Client: My target is methylated-DNA--protein-cysteine methyltransferase from Rhodoluna: MDNFDASISFESPIGPISIYSRNNKVAAVNIGERCAHFGSSKALKDAQRQLLKYLAGKSTKFELDYELQGTEFQKAVWRQIAAIPFGKTMTYSEIAAAVGNPKAVRAVGGAVGANPIPIFIGCHRVLGATGKITGYSGGDGIPTKRALLAIEKIMAKD

The starting design is a 77-residue minibinder: SPPRLVLRAKSLKMLQKLFVLGRILAKIFKANGFGPVRVRYELESDDDDVDDEEVEREFQKEKRRASREVLRAIRAQ

A model of the two together, with the target as the first chain:
């Protein structure tokens, strides 16, 4: 059961975005659905400010606290994704190798799609072997991923 | 080349309104036969302490300017 203590939502170029907090840390992001404004959190106001600037192309880094729930494998994958710099990419295979499980490429795809805080952890920066976009679990799917890549000036193949 | 649309925000409050406008104007371009339209956003200030009436006035000004640019591009096609 999710025990969020605050939430906000706002409009963005990729549709409505909702951000949720737990223990005054960012805990979840939803792209494409609005939420009721609930509770009060300085962490959420700060996260919103950072995200709005990023989406307008005015920032390349996030400085926020988060604590994520997931399996040890998921967390390992999310740590690798979080380390990908703005404007850079990794393939699913490269992530699988980086987490010490080079044959687990399909499982890496599942973990990438399960990212609880998309954009802040840049799962849109993970591409297929030839630089192809193969999927995205947030918002409108692949169109949302293309929009995020465009903000970062990343060229991806169809 | 696809048309480019720039929306200029004076504040973060205004920027949020412009995000909605940008999606609407992009749909209008698509409905009139243009390819994918990239909307670019410029932000003058990240000040949060801005009068809501001033935000609305500036938003309407930019909405009118951007709407005229879209109509002109469609008519020139």
């Amino acid at each position: 059961m999710d025990n969020f203590d605050a939430s906000i939502s706002f409009e963005s170029p990729i549709g409505p975005i909702s951000i949720y907090s737990r223990n005054n840390k960012v805990a979840a992001v939803n792209i494409g659905e609005r939420c009721a404004h609930f509770g009060s959190s300085k962490a959420l106001k700060d996260a919103q400010r950072q995200l709005l600037k990023y989406l307008a192309g005015k920032s390349t880094k996030f400085e926020l606290d988060y604590e994520l729930q997931g399996t040890e494998f998921q967390k390992a994958v999310w740590r690798q994704i979080a380390a990908i710099p703005f404007g850079k990419t990794m393939t699913y295979s490269e992530i699988a190798a980086a987490v010490g499980n080079p044959k687990a490429v399909r499982a890496v795809g599942g973990a990438v799609g399960a990212n609880p805080i998309p954009i802040f952890i840049g799962c849109h920066r993970v591409l297929g072997a030839t630089g192809k976009i193969t999927g995205y679990s947030g918002g409108d799917g692949i169109p949302t991923k293309r929009a995020l890549l465009a903000i970062e000036k990343i060229m991806a193949k169809d | 080349s696809p048309p480019r649309l720039v929306l200029r925000a004076k504040s973060l409050k205004m920027l949020q309104k412009l995000f909605v406008l940008g999606r609407i104007l992009a749909k209008i371009f698509k409905a009139n036969g243009f390819g994918p339209v990239r909307v670019r956003y410029e932000l003058e200030s990240d000040d949060d302490d801005v009068d809501d009436e001033e935000v609305e006035r500036e938003f309407q000004k930019e909405k009118r300017r951007a709407s005229r640019e879209v109509l002109r591009a469609i008519r020139a096609q």

How does it sit?

Consultant: Every structure and outcome here reflects a computed view of the interface rather than a lab measurement. The binder's first helix lays L12, L15, Q16, F19 and V20 across target E11, S12, P13, R49, L52 and A56, while its R23 forms a salt bridge with target E11. From the binder's second strand, R38 meets target A150, Y41 rests on target P13 and A56, and E42 pairs with target K58. The binder's loop residues D46 and D48 face the positive patch at target R49 and K53.

Client: Consider L15V/P36E in the binder. L15 rests on target A56, and loop residue P36 has no steady contact. Does this raise, lower or preserve binding?

Consultant: It is predicted to raise it, and both edits carry forward. V15 only grazes target A56, which binder F19 now reaches. Target K58 trades its salt bridge with binder E42 for a backbone hydrogen bond with binder L43. The smaller valine may let the helix settle closer, though P36E could also contribute.

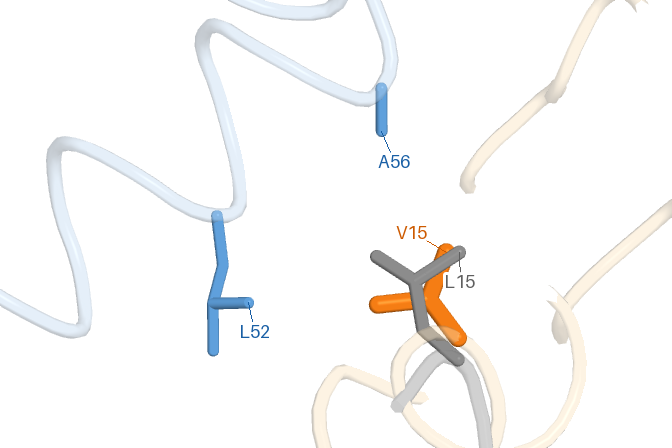
L15V is shown with the old side chain in gray, the new one in orange, and target L52 and A56 in blue. Dashes in these pictures mark polar contacts in a single prediction; the text goes by what most predictions agree on, which may be fewer bonds.

Client: In the best design so far, R38 grazes target A150, while D46 pairs with target R49 and K53. Does R38L/D46S weaken binding?

Consultant: No, predicted binding looks unaffected, and neither edit is adopted. L38 still grazes target A150. S46 loses the salt bridges but keeps the backbone hydrogen bond to target R49, so those charge pairs may add little, perhaps because water competes for them.

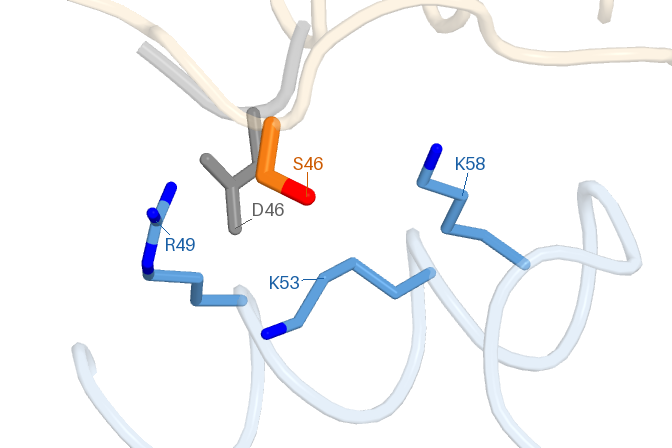
D46S is shown with target R49, K53 and K58.

Client: Binder L12 lies against target R49 and L52, and R23 bonds to target E11 and the backbone of S12. Which way does L12W/R23Y shift affinity?

Consultant: Downward; predicted affinity drops sharply, and no reliable pose emerges. Tryptophan may be too bulky, and tyrosine cannot replace a salt bridge, but either edit could be responsible.

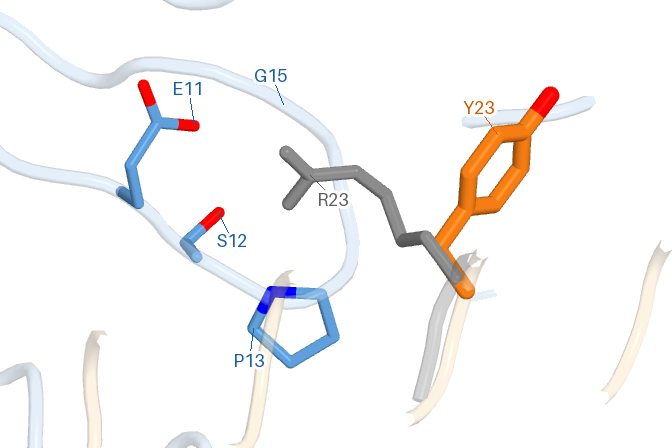
R23Y is overlaid on the earlier pose beside target E11, S12, P13 and G15.

Client: Take L12F/F19Q. L12 touches target R49 and L52, while F19 covers target S12, P13, L52, L55 and A56. Is binding raised, lowered or preserved?

Consultant: Greatly lowered, in the prediction, with the binder's placement uncertain. Polar glutamine probably suits that largely nonpolar patch poorly, although the larger ring at binder position 12 may also interfere.

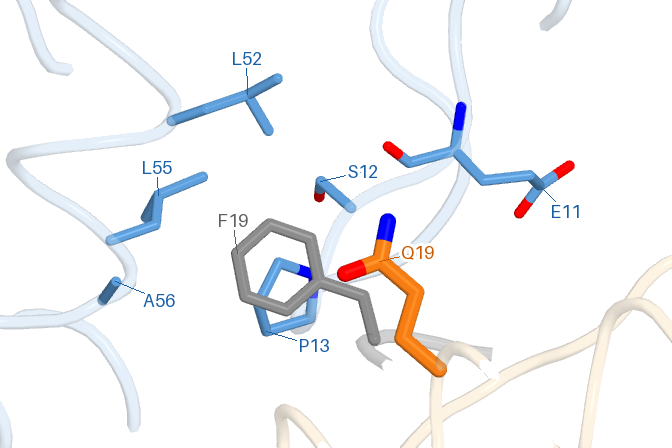
F19Q is shown among target E11, S12, P13, L52, L55 and A56.

Client: R23 pairs with target E11, and D46 with target R49 and K53. Does R23Y/D46W weaken binding?

Consultant: Yes, it is expected to, severely, and there is no dependable pose. An earlier mutant tolerates losing the D46 salt bridges, so I suspect the missing arginine or the bulk of tryptophan.

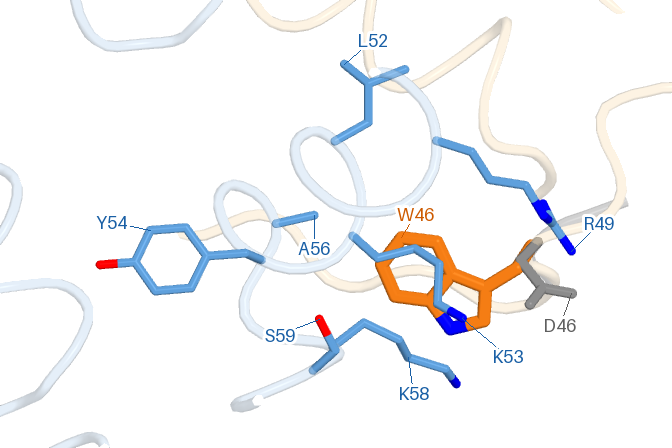
D46W is overlaid on the earlier pose near target R49, K53 and K58.

Client: L43 leans on target K58 and makes a backbone hydrogen bond to it, while E44 just brushes it. Predict the direction of the affinity shift for L43F/E44K.

Consultant: Downward; computed affinity falls steeply, leaving no clear arrangement. The new lysine may repel target K58, or phenylalanine may disturb the strand beside it.

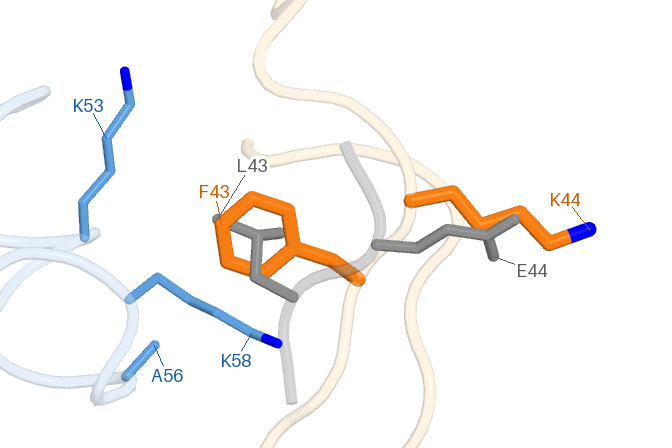
L43F/E44K is shown with target K53, A56 and K58.

Client: Consider Y41L/L43Y, where Y41 rests on target P13 and A56, and L43 on target K58. Does it raise, lower or preserve binding?

Consultant: It lowers predicted binding a great deal, and the contacts cannot be trusted. Aromatic rings stack well on proline, which may explain a cost for Y41L. This is also another mutant with a ring at binder position 43, so crowding there is plausible.

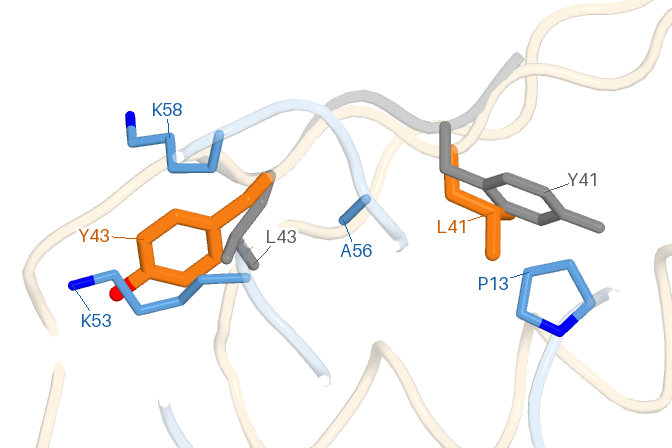
Y41L/L43Y is overlaid on the earlier pose with target P13, K53, A56 and K58.

Client: L12 contacts target R49 and L52, while strand residue R40 has no lasting partner. Does L12K/R40S weaken binding?

Consultant: Yes, modelled binding is far weaker, with no settled pose. Lysine would put a positive charge beside target R49 in place of nonpolar packing. That seems the likelier cause, though R40S is not cleared.

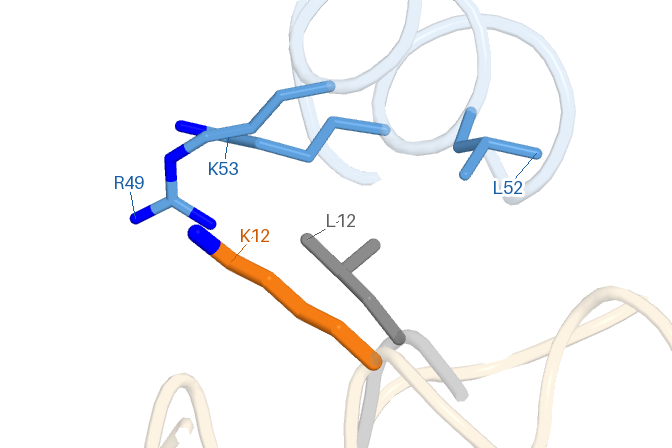
L12K is overlaid on the earlier pose beside target R49, L52 and K53.

Client: Q16 touches target L52, and K63, in the binder's second helix, makes no steady contact. Which way does Q16E/K63L move affinity?

Consultant: Upward; predicted affinity rises, and this becomes the best design so far. E16 lies against target F10 and E11 and hydrogen bonds to the latter's backbone. Binder L12 also gains target K53, and binder F19 gains target E11. Glutamate is a good hydrogen bond acceptor and may anchor the helix, but its effect is not separated from that of K63L.

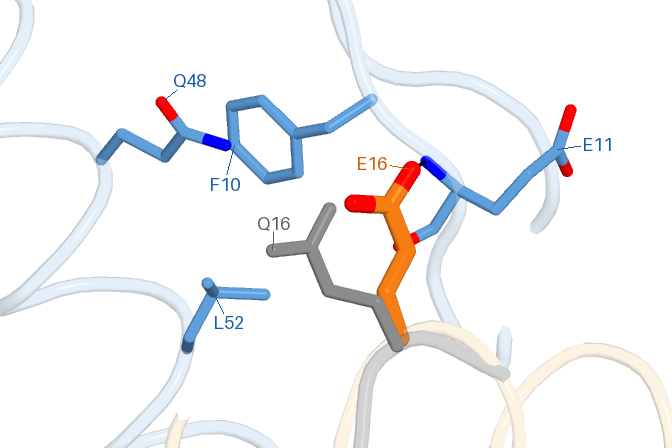
Q16E is shown with target F10, E11, Q48 and L52.

Client: Consider F19H/R38Y. F19 spans the patch around target P13 and L52, and R38 touches target A150. Is binding raised, lowered or preserved?

Consultant: It is predicted to be much lower, without a credible pose. Histidine keeps a ring but is smaller and more polar, so it may cover the patch badly. Binder position 38 tolerates leucine in an earlier mutant, though tyrosine could behave differently.

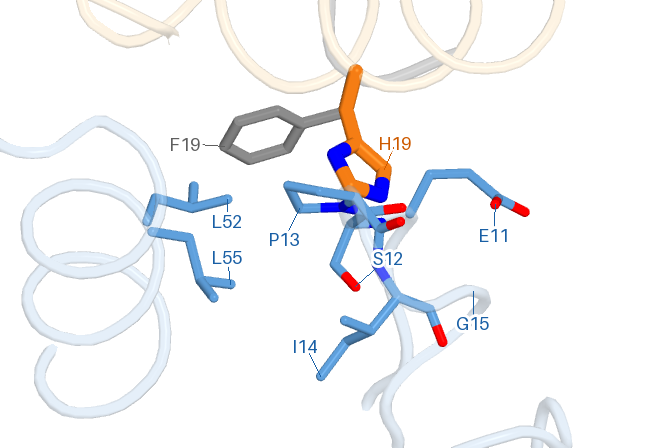
F19H is overlaid on the earlier pose near target E11, P13, L52 and L55.

Client: Neither S11, in a binder loop, nor A73, in its second helix, holds a steady target contact. Does S11N/A73Q weaken binding?

Consultant: No, it strengthens predicted binding, and both edits are kept. Neither new residue engages the target, but binder E16 gains a hydrogen bond to target Q48 and stops resting on target E11. The effect may be indirect; the contacts do not really explain it.

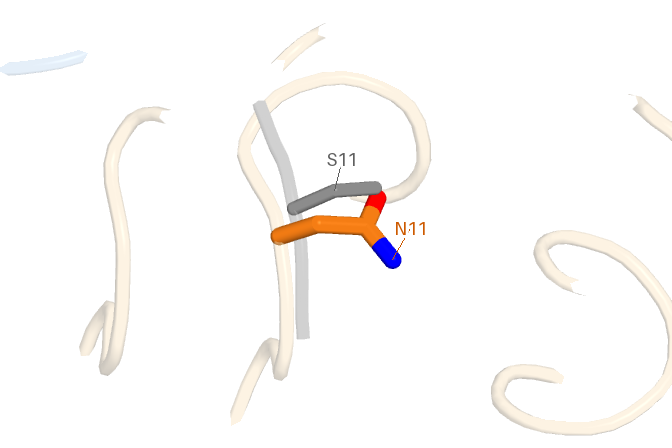
S11N is shown with no target residue close enough to draw.

Client: E16 now touches target F10 and L52 and bonds to target Q48, while F19 covers the patch around target P13. Predict the affinity shift for E16D/F19M.

Consultant: Downward; expected affinity drops heavily, and the pose is unresolved. Aspartate may be too short to reach target Q48, and flexible methionine lacks phenylalanine's flat face. Either could account for it.

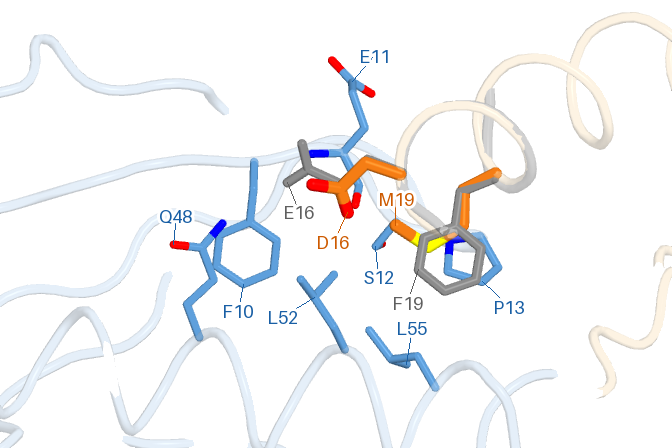
E16D/F19M is overlaid on the earlier pose with target F10, P13, Q48 and L52.

Client: Take L7M/E16Q. L7, in the binder's first strand, has no regular target contact, while E16 meets target F10, Q48 and L52. Does this raise, lower or preserve binding?

Consultant: It lowers computed binding. M7 makes no steady contact, and Q16 keeps only target L52. Binder L12 also loses target K53, and binder V15 loses target A56. This supports a preference for glutamate at binder position 16, though L7M might affect the fold.

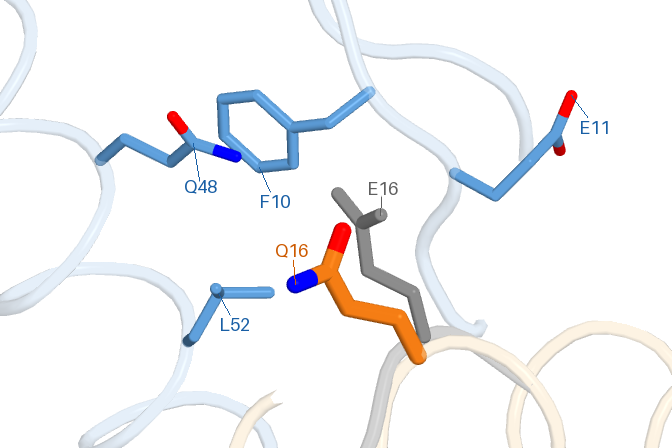
E16Q is shown with target F10, E11, Q48 and L52.

Client: Binder F19 and Y41 both touch target P13 and A56. Does F19L/Y41F weaken binding?

Consultant: Yes, the predicted loss is large, with no convincing placement. The edits look conservative, but leucine gives up a ring and phenylalanine a hydroxyl. Nonpolar character alone seems insufficient here.

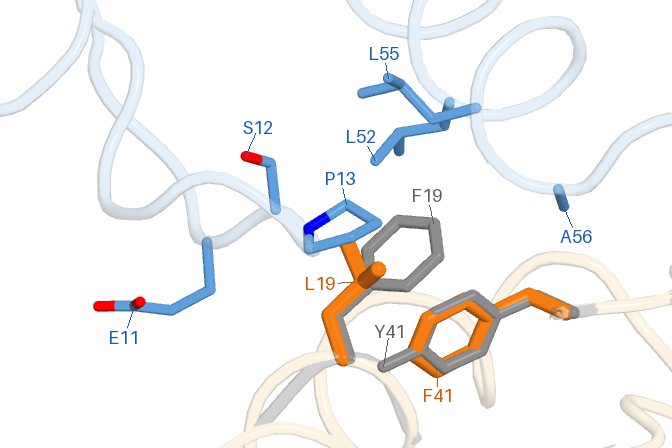
F19L/Y41F is overlaid on the earlier pose near target P13, L52, L55 and A56.

Client: V15 sits against target L52 and A56, and E16 against target F10, Q48 and L52. In which direction does V15L/E16Q shift affinity?

Consultant: Downward; modelled affinity falls a long way. L15 keeps valine's partners, but Q16 again holds only target L52. Binder Y41 loses target P13, and binder L12 loses target K53. Binder E42 regains its salt bridge with target K58, and binder R40 no longer sits near the like charge of target K153, yet these do not compensate. The drop exceeds that for L7M/E16Q, suggesting that the larger leucine alters how the binder seats.

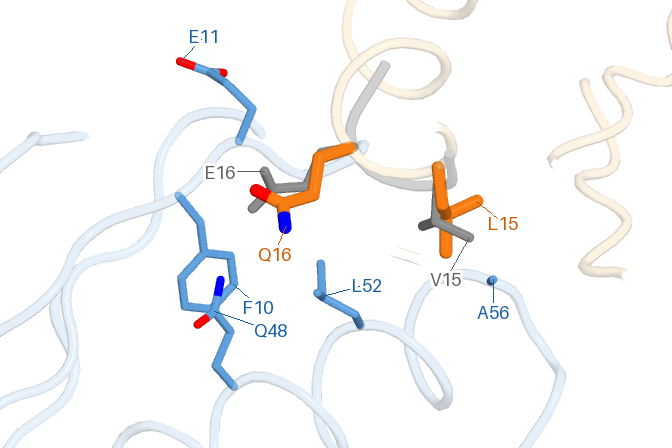
V15L/E16Q is shown with target F10, E11, Q48, L52 and A56.

Client: Consider F19Y/Y41L, at the binder rings that share target P13 and A56. Does it raise, lower or preserve binding?

Consultant: It is predicted to lower it greatly, and no trustworthy pose remains. A hydroxyl at binder position 19 may be hard to bury, and leucine at 41 removes a ring from target P13. Their effects cannot be separated.

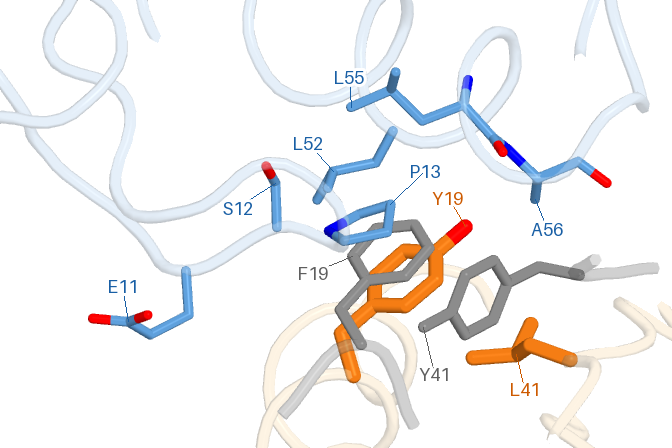
F19Y/Y41L is shown with target E11, S12, P13, L52, L55 and A56.

Client: Which design comes out best overall?

Consultant: The one carrying S11N/L15V/Q16E/P36E/K63L/A73Q, which has a confidently modelled interface and is predicted to be far better than the start: SPPRLVLRAKNLKMVEKLFVLGRILAKIFKANGFGEVRVRYELESDDDDVDDEEVEREFQKELRRASREVLRQIRAQ

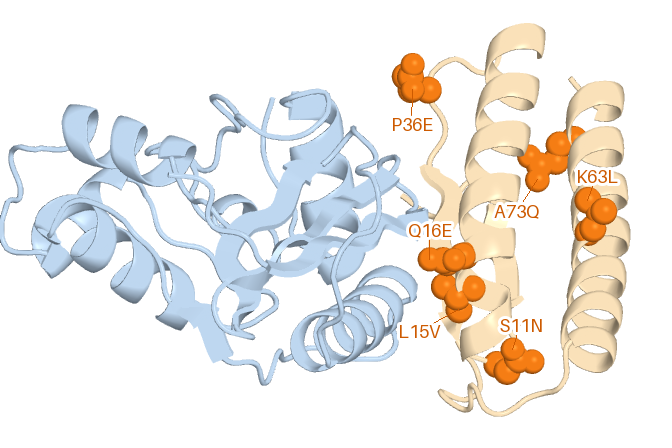
The whole final complex is shown with the target in pale blue, the binder in pale orange, and side chains that differ from the start as orange spheres.

Client: What does this target want from a binder?

Consultant: The predictions favor a closely fitted nonpolar center over target P13, L52, L55 and A56. On the binder, that means phenylalanine at 19, tyrosine at 41, leucine at 12 and a small valine at 15. Around it, they favor glutamate at 16 reaching target F10 and Q48, arginine at 23 pairing with target E11, and leucine at 43 against target K58. The binder's acidic loop complements target R49 and K53, although the charge of binder D46 appears dispensable.

They argue against replacing binder F19, since every mutant that does so fares far worse. They also discourage bulky rings at binder positions 12, 23, 43 and 46, positive charge at 12 or 44, and a shorter or neutral side chain at 16. Because the edits come in pairs, each preference for a single position remains an inference.